The target is a bacterial antibiotic biosynthesis monooxygenase: MTDNVYWVLVANVNEGKQEALRKLASKFVAQTQSELRALAYEWSFSDDASRLHIYERYTDSEAALAHLAKVGPVLGELLALVTPVRLDCYGRVSDAFRDATKDLPMVYYTQFDGFTR

The starting binder is a nanobody, numbered sequentially along its chain: QVQLQESGGGLVQAGGSLRLSCAASGISNTPNMVAWYRQTPGKQRERIAIIFSTPFIYYVDSVKGRFTISRDDAKNTMYLQMNSLIPEDTAVYYCNLLAREGPLFVTFWGRGTQVTVSS

Predicted starting complex, target first:
């Protein structure tokens, strides 16, 4: 079992915004690389580039909250290019994390078996 | 079962104002996300404003400072206040929401209301 908190953001790419989204992703990835507690930060398209998945993994709830605080003010740039569908969230999240994310379209999953290396 | 109906559209002179309303019926839960889109003939729908519960409200540049999105959760009604209208704002306006329905998040669309801005 791990204290890691991780999620997949599922979003539809707004019509014609794929190239702008690639540029924005490069900016967000570069900024997130300085967060030592961000363990994965991966932006992926579906085969026809109509869907975006962002996989994010943080060492714990505190690291996840720090990232959310950092990106919150600039989230509008992403929302100009994509429309969220849901976030699928995993890990033993803290009460503070649940409170901070309660209004997002987030589905929380609790691990019942498995391992992380 | 879930129905969204826009109202408040119509013909207005440039520089004028309109307030669009979107009434939601049959929804089981307060929406997580509410948006306004517009569509001109021959183009895809464009999302021009989006609001989450709080504090996140976002606009495209072409309407920022002129349009205000809001919501009244007690009435299940969303609004778009449109000020300083220009002919380029002429379009069909649609409301859109994302809400939990059972185990899933579902997107719902309104039927649209025409806004025409004359010079």
């Amino acid at each position: 079992m791990t204290d890691n908190v991780y999620w997949v953001l599922v979003a539809n790419v707004n019509e014609g915004k794929q190239e702008a989204l690639r540029k924005l992703a490069s900016k967000f990835v570069a900024q997130t690389q300085s967060e030592l507690r961000a363990l994965a930060y991966e932006w992926s398209f579906s085969d026809d580039a109509s869907r975006l998945h962002i996989y994010e993994r943080y060492t714990d709830s505190e690291a996840a909250l720090a990232h959310l605080a950092k990106v919150g003010p600039v989230l509008g740039e992403l929302l100009a290019l994509v429309t969220p569908v849901r976030l699928d969230c995993y890990g033993r999240v803290s009460d503070a994390f649940r409170d901070a994310t309660k209004d997002l379209p987030m589905v929380y999953y609790t691990q019942f078996d498995g391992f992380t290396r | 079962q879930v129905q969204l109906q826009e109202s408040g559209g119509g013909l207005v002179q440039a520089g004028g104002s309109l307030r669009l309303s979107c009434a939601a019926s049959g929804i089981s839960n307060t929406p997580n996300m509410v948006a306004w889109y517009r569509q001109t003939p021959g183009k895809q729908r464009e999302r021009i404003a989006i609001i989450f519960s709080t504090p996140f409200i976002y606009y495209v540049d072409s309407v920022k400072g002129r349009f205000t999105i809001s919501r009244d959760d007690a009435k299940n009604t969303m609004y778009l206040q449109m000020n300083s209208l220009i002919p380029e704002d002429t379009a069909v306006y649609y409301c859109n929401l994302l809400a939990r329905e059972g185990p899933l998040f579902v997107t719902f669309w309104g039927r649209g209301t025409q806004v025409t801005v004359s010079s």

All structures and effects on binding described here are computed, not measured.

Does the binder improve with threonine in place of Tyr58 and valine in place of Leu98? No, it is predicted to bind far worse than the parent, meaning the best design so far, which is kept unless a round beats it. In the parent, Tyr58 in CDR2 rests against the target's helical Leu75, Gly76 and Leu79, while Leu98 in CDR3 meets target Pro105. Both smaller side chains may give up packing, but the variant has no reliable pose to show this.

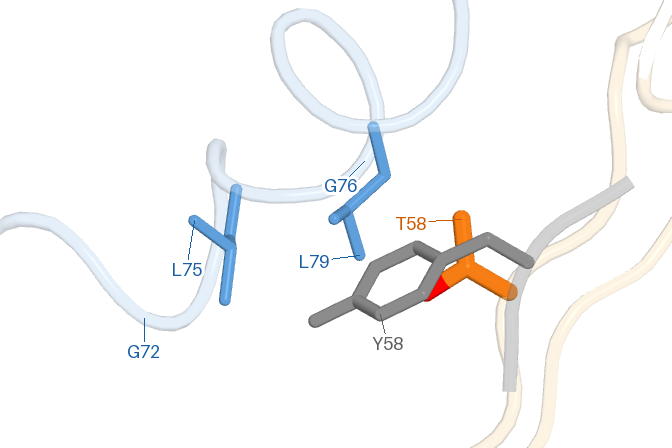
Threonine (orange) in place of binder Tyr58 (gray), with target Gly72, Leu75, Gly76 and Leu79 (blue). The close-ups each come from a single predicted structure, whose polar contacts are dashed; the description keeps to bonds found in a majority of the models.

What is the effect of phenylalanine in place of binder Leu98? Unfavourable: predicted binding suffers. A rigid aromatic ring may fit against target Pro105 less well than leucine does, although the new contacts are uncertain.

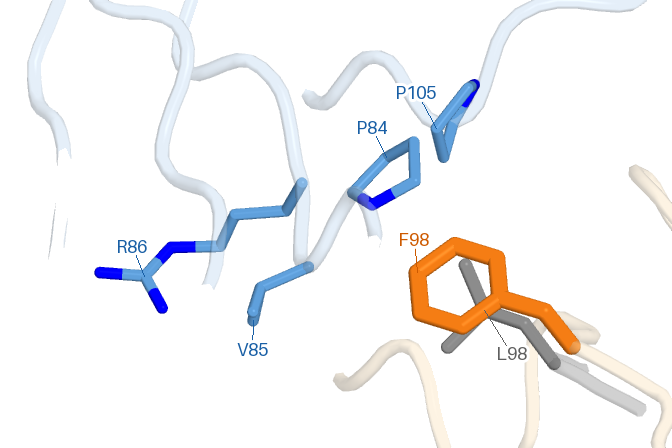
Phenylalanine in place of binder Leu98, with target Pro84, Val85, Arg86 and Pro105.

How does affinity change with phenylalanine in place of binder Met33 and tyrosine in place of Thr54? It is predicted to fall. Met33 in CDR1 lies against target Pro84, while Thr54 in CDR2 has no steady partner. With two rings added together and no dependable pose, neither can be singled out.

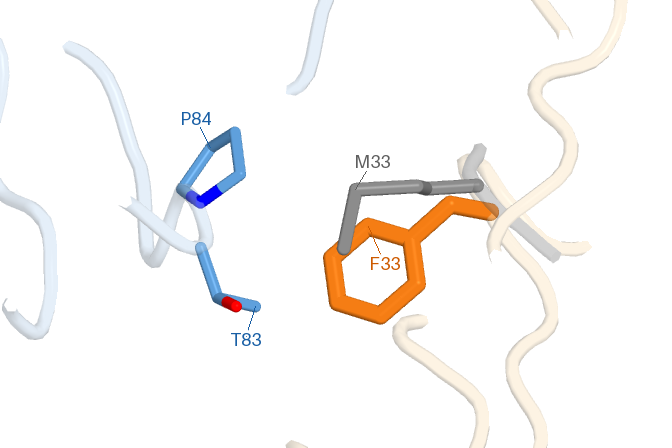
Phenylalanine in place of binder Met33, with target Thr83 and Pro84.

Does a binder with asparagine in place of Thr54 and methionine in place of Tyr58 outperform the parent? No, it is predicted to underperform. Of the two original residues, only Tyr58 has steady target contacts, so losing its ring from the helix is a plausible cause. The variant cannot be placed with confidence.

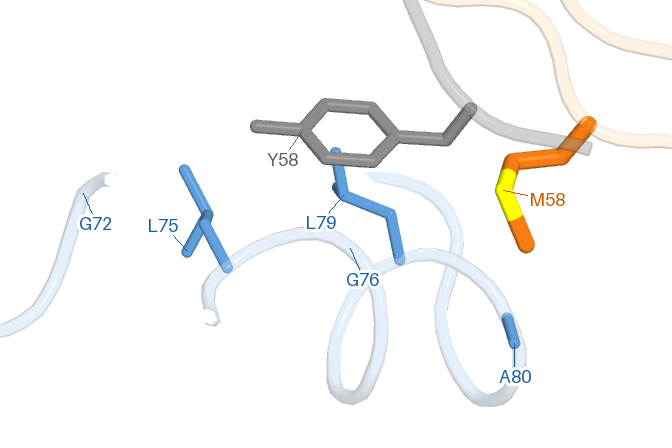
Methionine in place of binder Tyr58, with target Gly72, Leu75, Gly76, Leu79 and Ala80.

What does methionine in place of binder Tyr58 do alone? It weakens predicted binding, so the previous round's loss need not involve asparagine. The pose is again uncertain, but a flexible methionine may cover target Leu75, Gly76 and Leu79 less steadily than tyrosine, despite being hydrophobic.

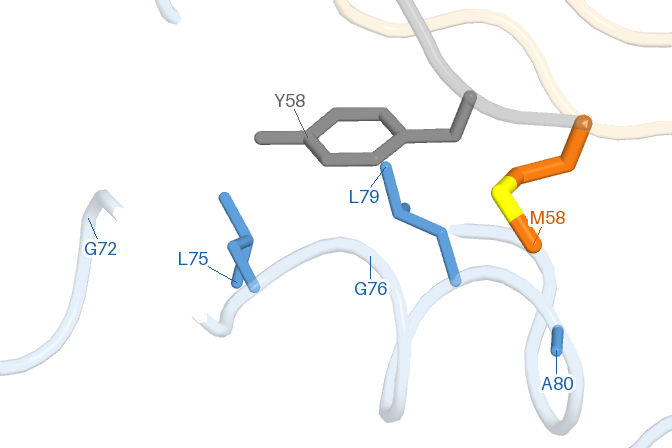
Methionine in place of binder Tyr58, beside target Leu75, Gly76 and Leu79.

How does isoleucine in place of binder Tyr58 change affinity? The prediction leaves it about the same, and the parent stays. Isoleucine keeps target Gly76 and Leu79 and trades Leu75 for Ala80. Elsewhere, binder Asn32 and Ser53 lose their packing against target Pro105 and Asp103, respectively. A branched hydrophobic side chain of this size can apparently stand in for the ring.

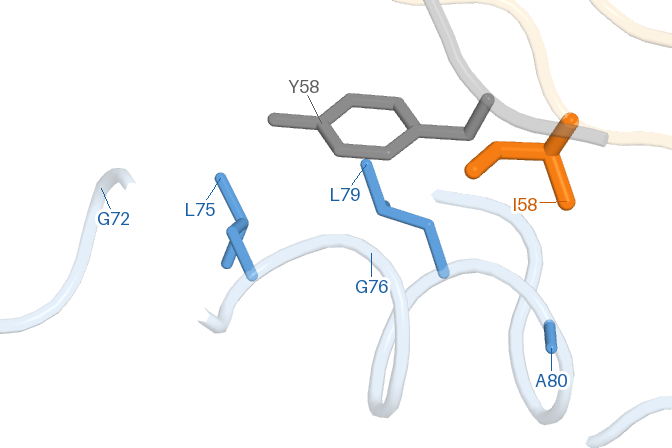
Isoleucine in place of binder Tyr58, with target Leu75, Gly76, Leu79 and Ala80.

Is the binder better with proline in place of Asn32 and glycine in place of Met33? No, it is expected to bind less well. Asn32 hydrogen-bonds to the backbone of target Asp103 and touches Pro105, while Met33 meets target Pro84. Proline cannot donate that bond and glycine has no side chain to pack. Either could matter, and no trustworthy pose emerges.

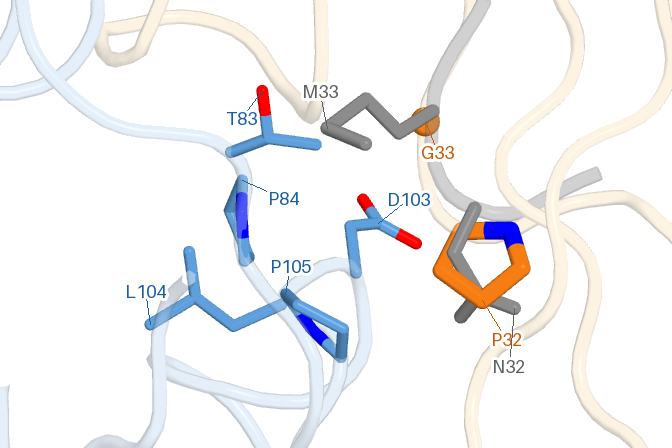
Proline and glycine in place of binder Asn32 and Met33, with target Pro84, Asp103 and Pro105.

What is the effect of lysine in place of binder Arg100 and histidine in place of Phe105? Neutral: predicted binding is essentially unaltered, and neither is kept. Arg100 only grazes target Met106 and Val107, and lysine finds no steady partner. Histidine retains the phenylalanine's contacts with target Pro105 and Met106 but loses Val107, while binder Tyr58 loses target Gly76. The smaller ring seems to preserve enough packing.

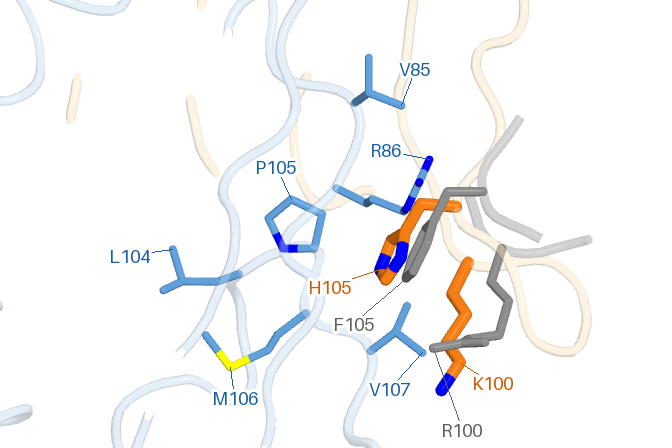
Histidine and lysine in place of binder Phe105 and Arg100, with target Pro105, Met106 and Val107.

How does affinity respond to arginine in place of binder Leu98 and threonine in place of Arg100? It is predicted to drop sharply. Arginine brings a charge to where leucine meets the nonpolar ring of target Pro105, and threonine may be too short to reach target Met106 and Val107. Burying a charge is usually costly, but without a reliable pose this remains an inference.

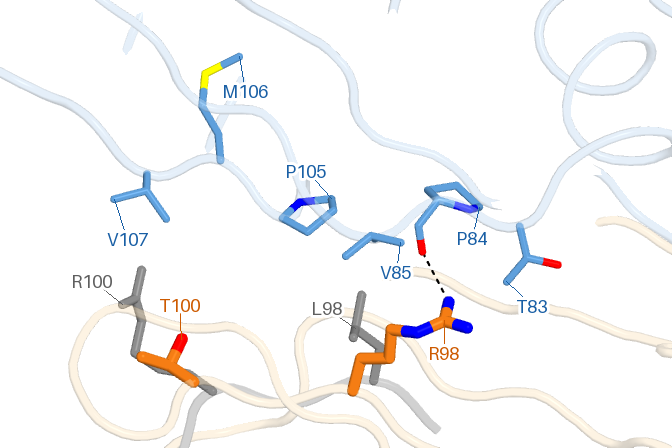
Arginine and threonine in place of binder Leu98 and Arg100, with target Val85, Pro105, Met106 and Val107.

Does isoleucine in place of binder Phe105 beat the parent? No, predicted performance is on par, so phenylalanine stays. The pose shifts: isoleucine keeps target Pro105 but exchanges Met106 and Val107 for Pro84, Val85 and Arg86, and its backbone hydrogen-bonds to that of Val85. Binder Phe52, Leu98 and Arg100 gain packing, while Met33 loses target Pro84 and binder Arg47 loses its hydrogen bonds to target Val82 and Thr83. The gains and losses appear to cancel.

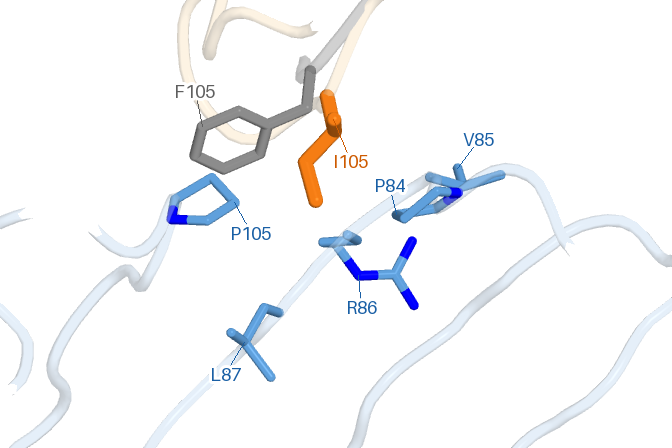
Isoleucine in place of binder Phe105, with the old binder laid onto the new pose beside target Pro84, Val85, Arg86 and Pro105.

What is the effect of alanine in place of binder Phe52 and leucine in place of Phe56? Unfavourable: modelled binding weakens. In the parent, both CDR2 rings lie on the target's helical surface, Phe52 against Leu79 and Phe56 against Gly72. Smaller side chains probably cover less of it, but the variant's pose is unresolved and the two effects cannot be separated.

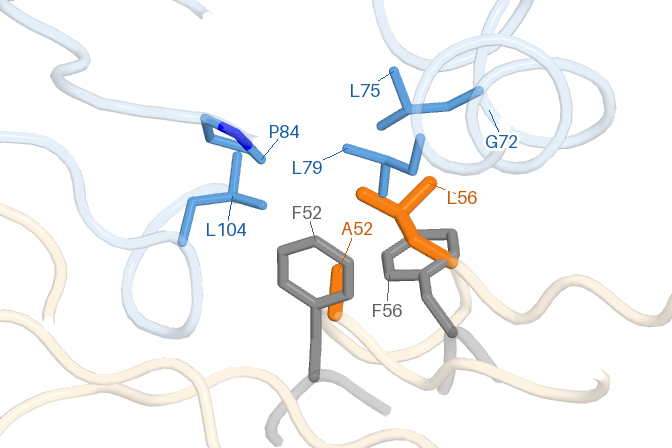
Alanine and leucine in place of binder Phe52 and Phe56, with target Gly72, Leu75, Leu79, Pro84 and Leu104.

How does affinity change with arginine in place of binder Thr54 and glutamate in place of binder Leu104? It is predicted to rise greatly, and both replacements enter the parent. Where threonine has no lasting partner, arginine forms a salt bridge with target Asp103. Binder Phe52 gains target Leu75 and Leu104, binder Met33 moves from target Pro84 to Thr83, and binder Ser53 loses its packing against Asp103. Binder position 104 has no steady partner before or after, so the new charge pair is the likelier explanation, though neither replacement is tested alone.

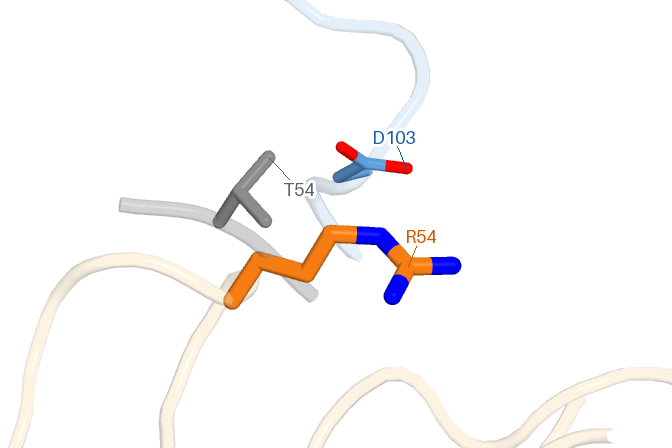
Arginine in place of binder Thr54, with target Asp103.

Does a binder with tyrosine in place of Phe56 and phenylalanine in place of Leu98 outperform the new parent? No, it is predicted to underperform. Position 56 still meets target Gly72 and Leu75, and position 98 still meets target Val85 and Pro105, although binder Met33 loses target Thr83. Such similar contacts explain little. Phenylalanine at 98 is unfavourable alone in the starting design, which makes it a suspect here without clearing tyrosine.

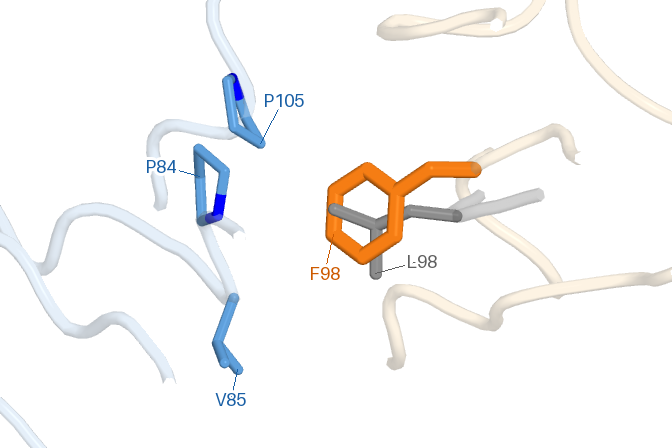
Phenylalanine in place of binder Leu98, with target Pro84, Val85 and Pro105.

What is the effect of arginine in place of binder Pro55? Favourable: predicted binding improves, and the replacement joins the parent. Neither residue touches the target consistently, but the neighbouring binder Arg54 gains packing against target Asp103. The benefit seems indirect: removing proline's backbone constraint may let CDR2 settle better, or the extra positive charge may suit the acidic Asp103 from a distance.

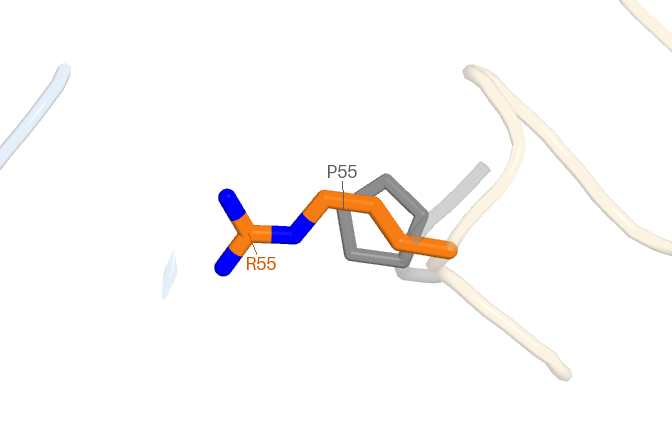
Arginine in place of binder Pro55, with no target residue close enough to be drawn.

How does affinity respond to proline in place of binder Ser53 and methionine in place of Phe56? It is predicted to fall steeply. Serine brushes target Asp103 and Leu104, and proline only Asp103. Methionine gives up the ring's contacts with target Gly72 and Leu75 and merely skims Asp103 and Leu104. Binder Tyr58 gains target Gly76, but binder Phe52 loses target Leu75, Pro84 and Leu104. This loss of hydrophobic packing is a likely cause, and either replacement could be behind it.

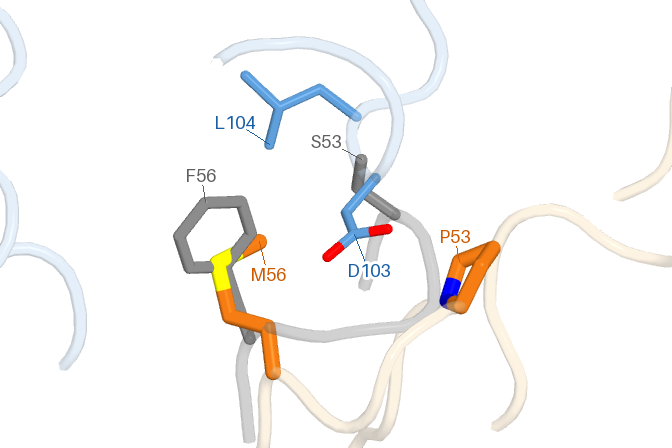
Methionine and proline in place of binder Phe56 and Ser53, with the old binder laid onto the new pose beside target Asp103 and Leu104.

Does a binder with proline in place of Ile50 and arginine in place of Ser53 beat the parent? No, it is expected to bind far worse. Arginine turns serine's light touch into packing and a salt bridge with target Asp103, while position 50 goes from grazing target Leu79 and Thr83 to grazing Leu79 and Ala80. The binder also shifts: its Met33 gains target Pro84 and its Tyr58 gains Gly76 and Glu77, but its Asn32 loses Pro105 and both hydrogen bonds to the backbone of target Asp103 and Leu104. Proline may distort the start of CDR2, or arginine may displace the binder. Either way, a new salt bridge does not guarantee a gain.

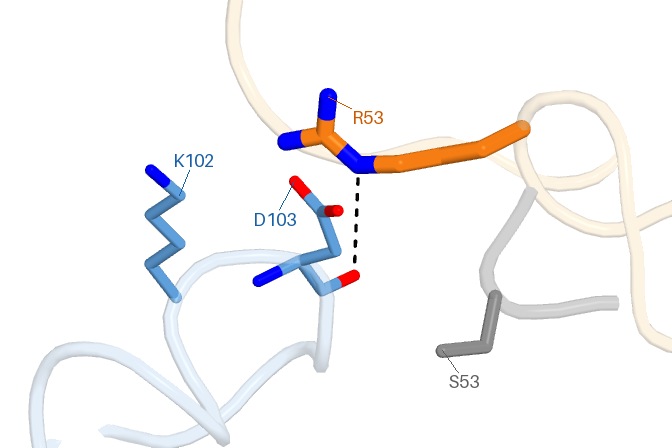
Arginine in place of binder Ser53, with the old binder laid onto the new pose beside target Lys102 and Asp103.

What is the effect of tryptophan in place of binder Tyr58 and valine in place of Arg100? Strongly unfavourable: computed binding suffers badly. In the parent, Tyr58 lies against target Leu79 and Ala80, and Arg100 hydrogen-bonds to the backbone of target Met106. Tryptophan may be too bulky for its site, and valine's side chain cannot form a hydrogen bond. With no dependable pose, the cause stays open.

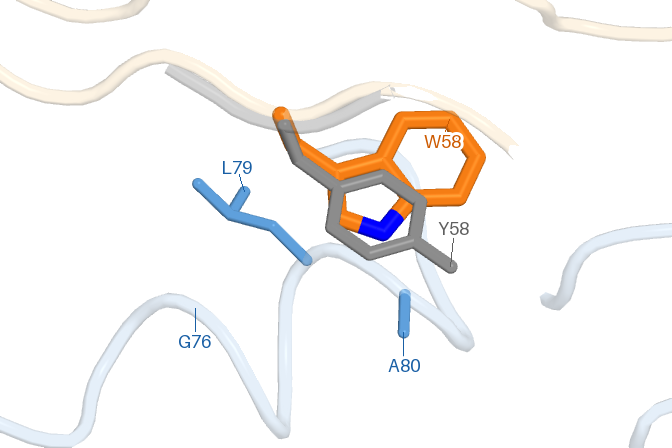
Tryptophan in place of binder Tyr58, with the variant laid onto the parent's pose beside target Gly76, Leu79 and Ala80.

How does glutamine in place of binder Thr107 change affinity? It is predicted to lower it, and threonine stays. This CDR3 threonine has no regular partner on the target, and glutamine only just reaches target Asn12 and Val85. These faint contacts do not explain the loss.

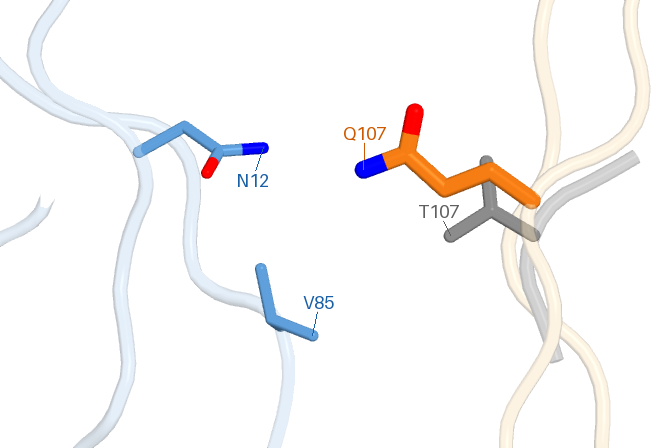
Glutamine in place of binder Thr107, with target Asn12 and Val85.

The best design, predicted to bind far better than the starting nanobody, has arginine in place of both Thr54 and Pro55, and glutamate in place of Leu104: QVQLQESGGGLVQAGGSLRLSCAASGISNTPNMVAWYRQTPGKQRERIAIIFSRRFIYYVDSVKGRFTISRDDAKNTMYLQMNSLIPEDTAVYYCNLLAREGPEFVTFWGRGTQVTVSS

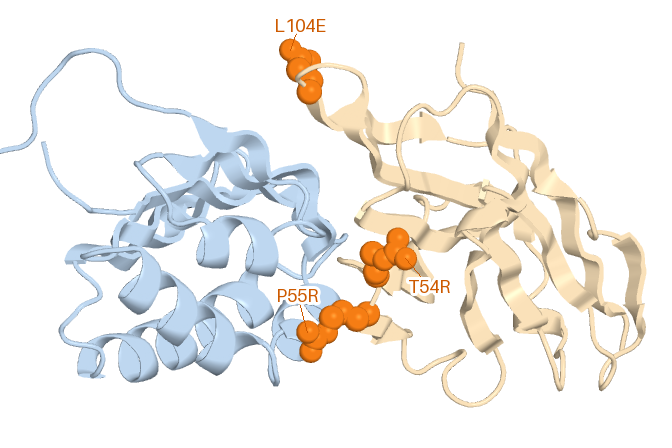
The whole final complex, with the target pale blue, the binder pale orange and the side chains that differ from the start as orange spheres.

Against this target, the predictions favour hydrophobic cover over two patches. On the helical patch around target Leu75 and Leu79, the binder's aromatic Phe52, Phe56 and Tyr58 supply it, with isoleucine an acceptable alternative at 58. Around target Val85 and Pro105 to Val107, binder Leu98 and Phe105 do the job. Leucine is preferred at 98, whereas binder position 105 also tolerates isoleucine, or histidine alongside lysine at 100.

The favoured polar contacts come from binder Asn32, bonding to the backbone of target Asp103 and Leu104, from binder Arg100, bonding to that of target Met106, and from framework Arg47, bonding to target Thr83 and the backbone of Leu79 and Val82. The largest predicted gain comes with arginine at binder position 54, facing target Asp103, introduced together with glutamate at binder position 104. Arginine at 55 adds to it without a steady contact of its own.

The predictions argue against methionine at binder position 58, phenylalanine at 98 and glutamine at 107. Less certainly, because these replacements come in pairs, they also disfavour shrinking Phe52 and Phe56, proline at 32, 50 or 53, threonine or tryptophan at 58, and valine or arginine at 98.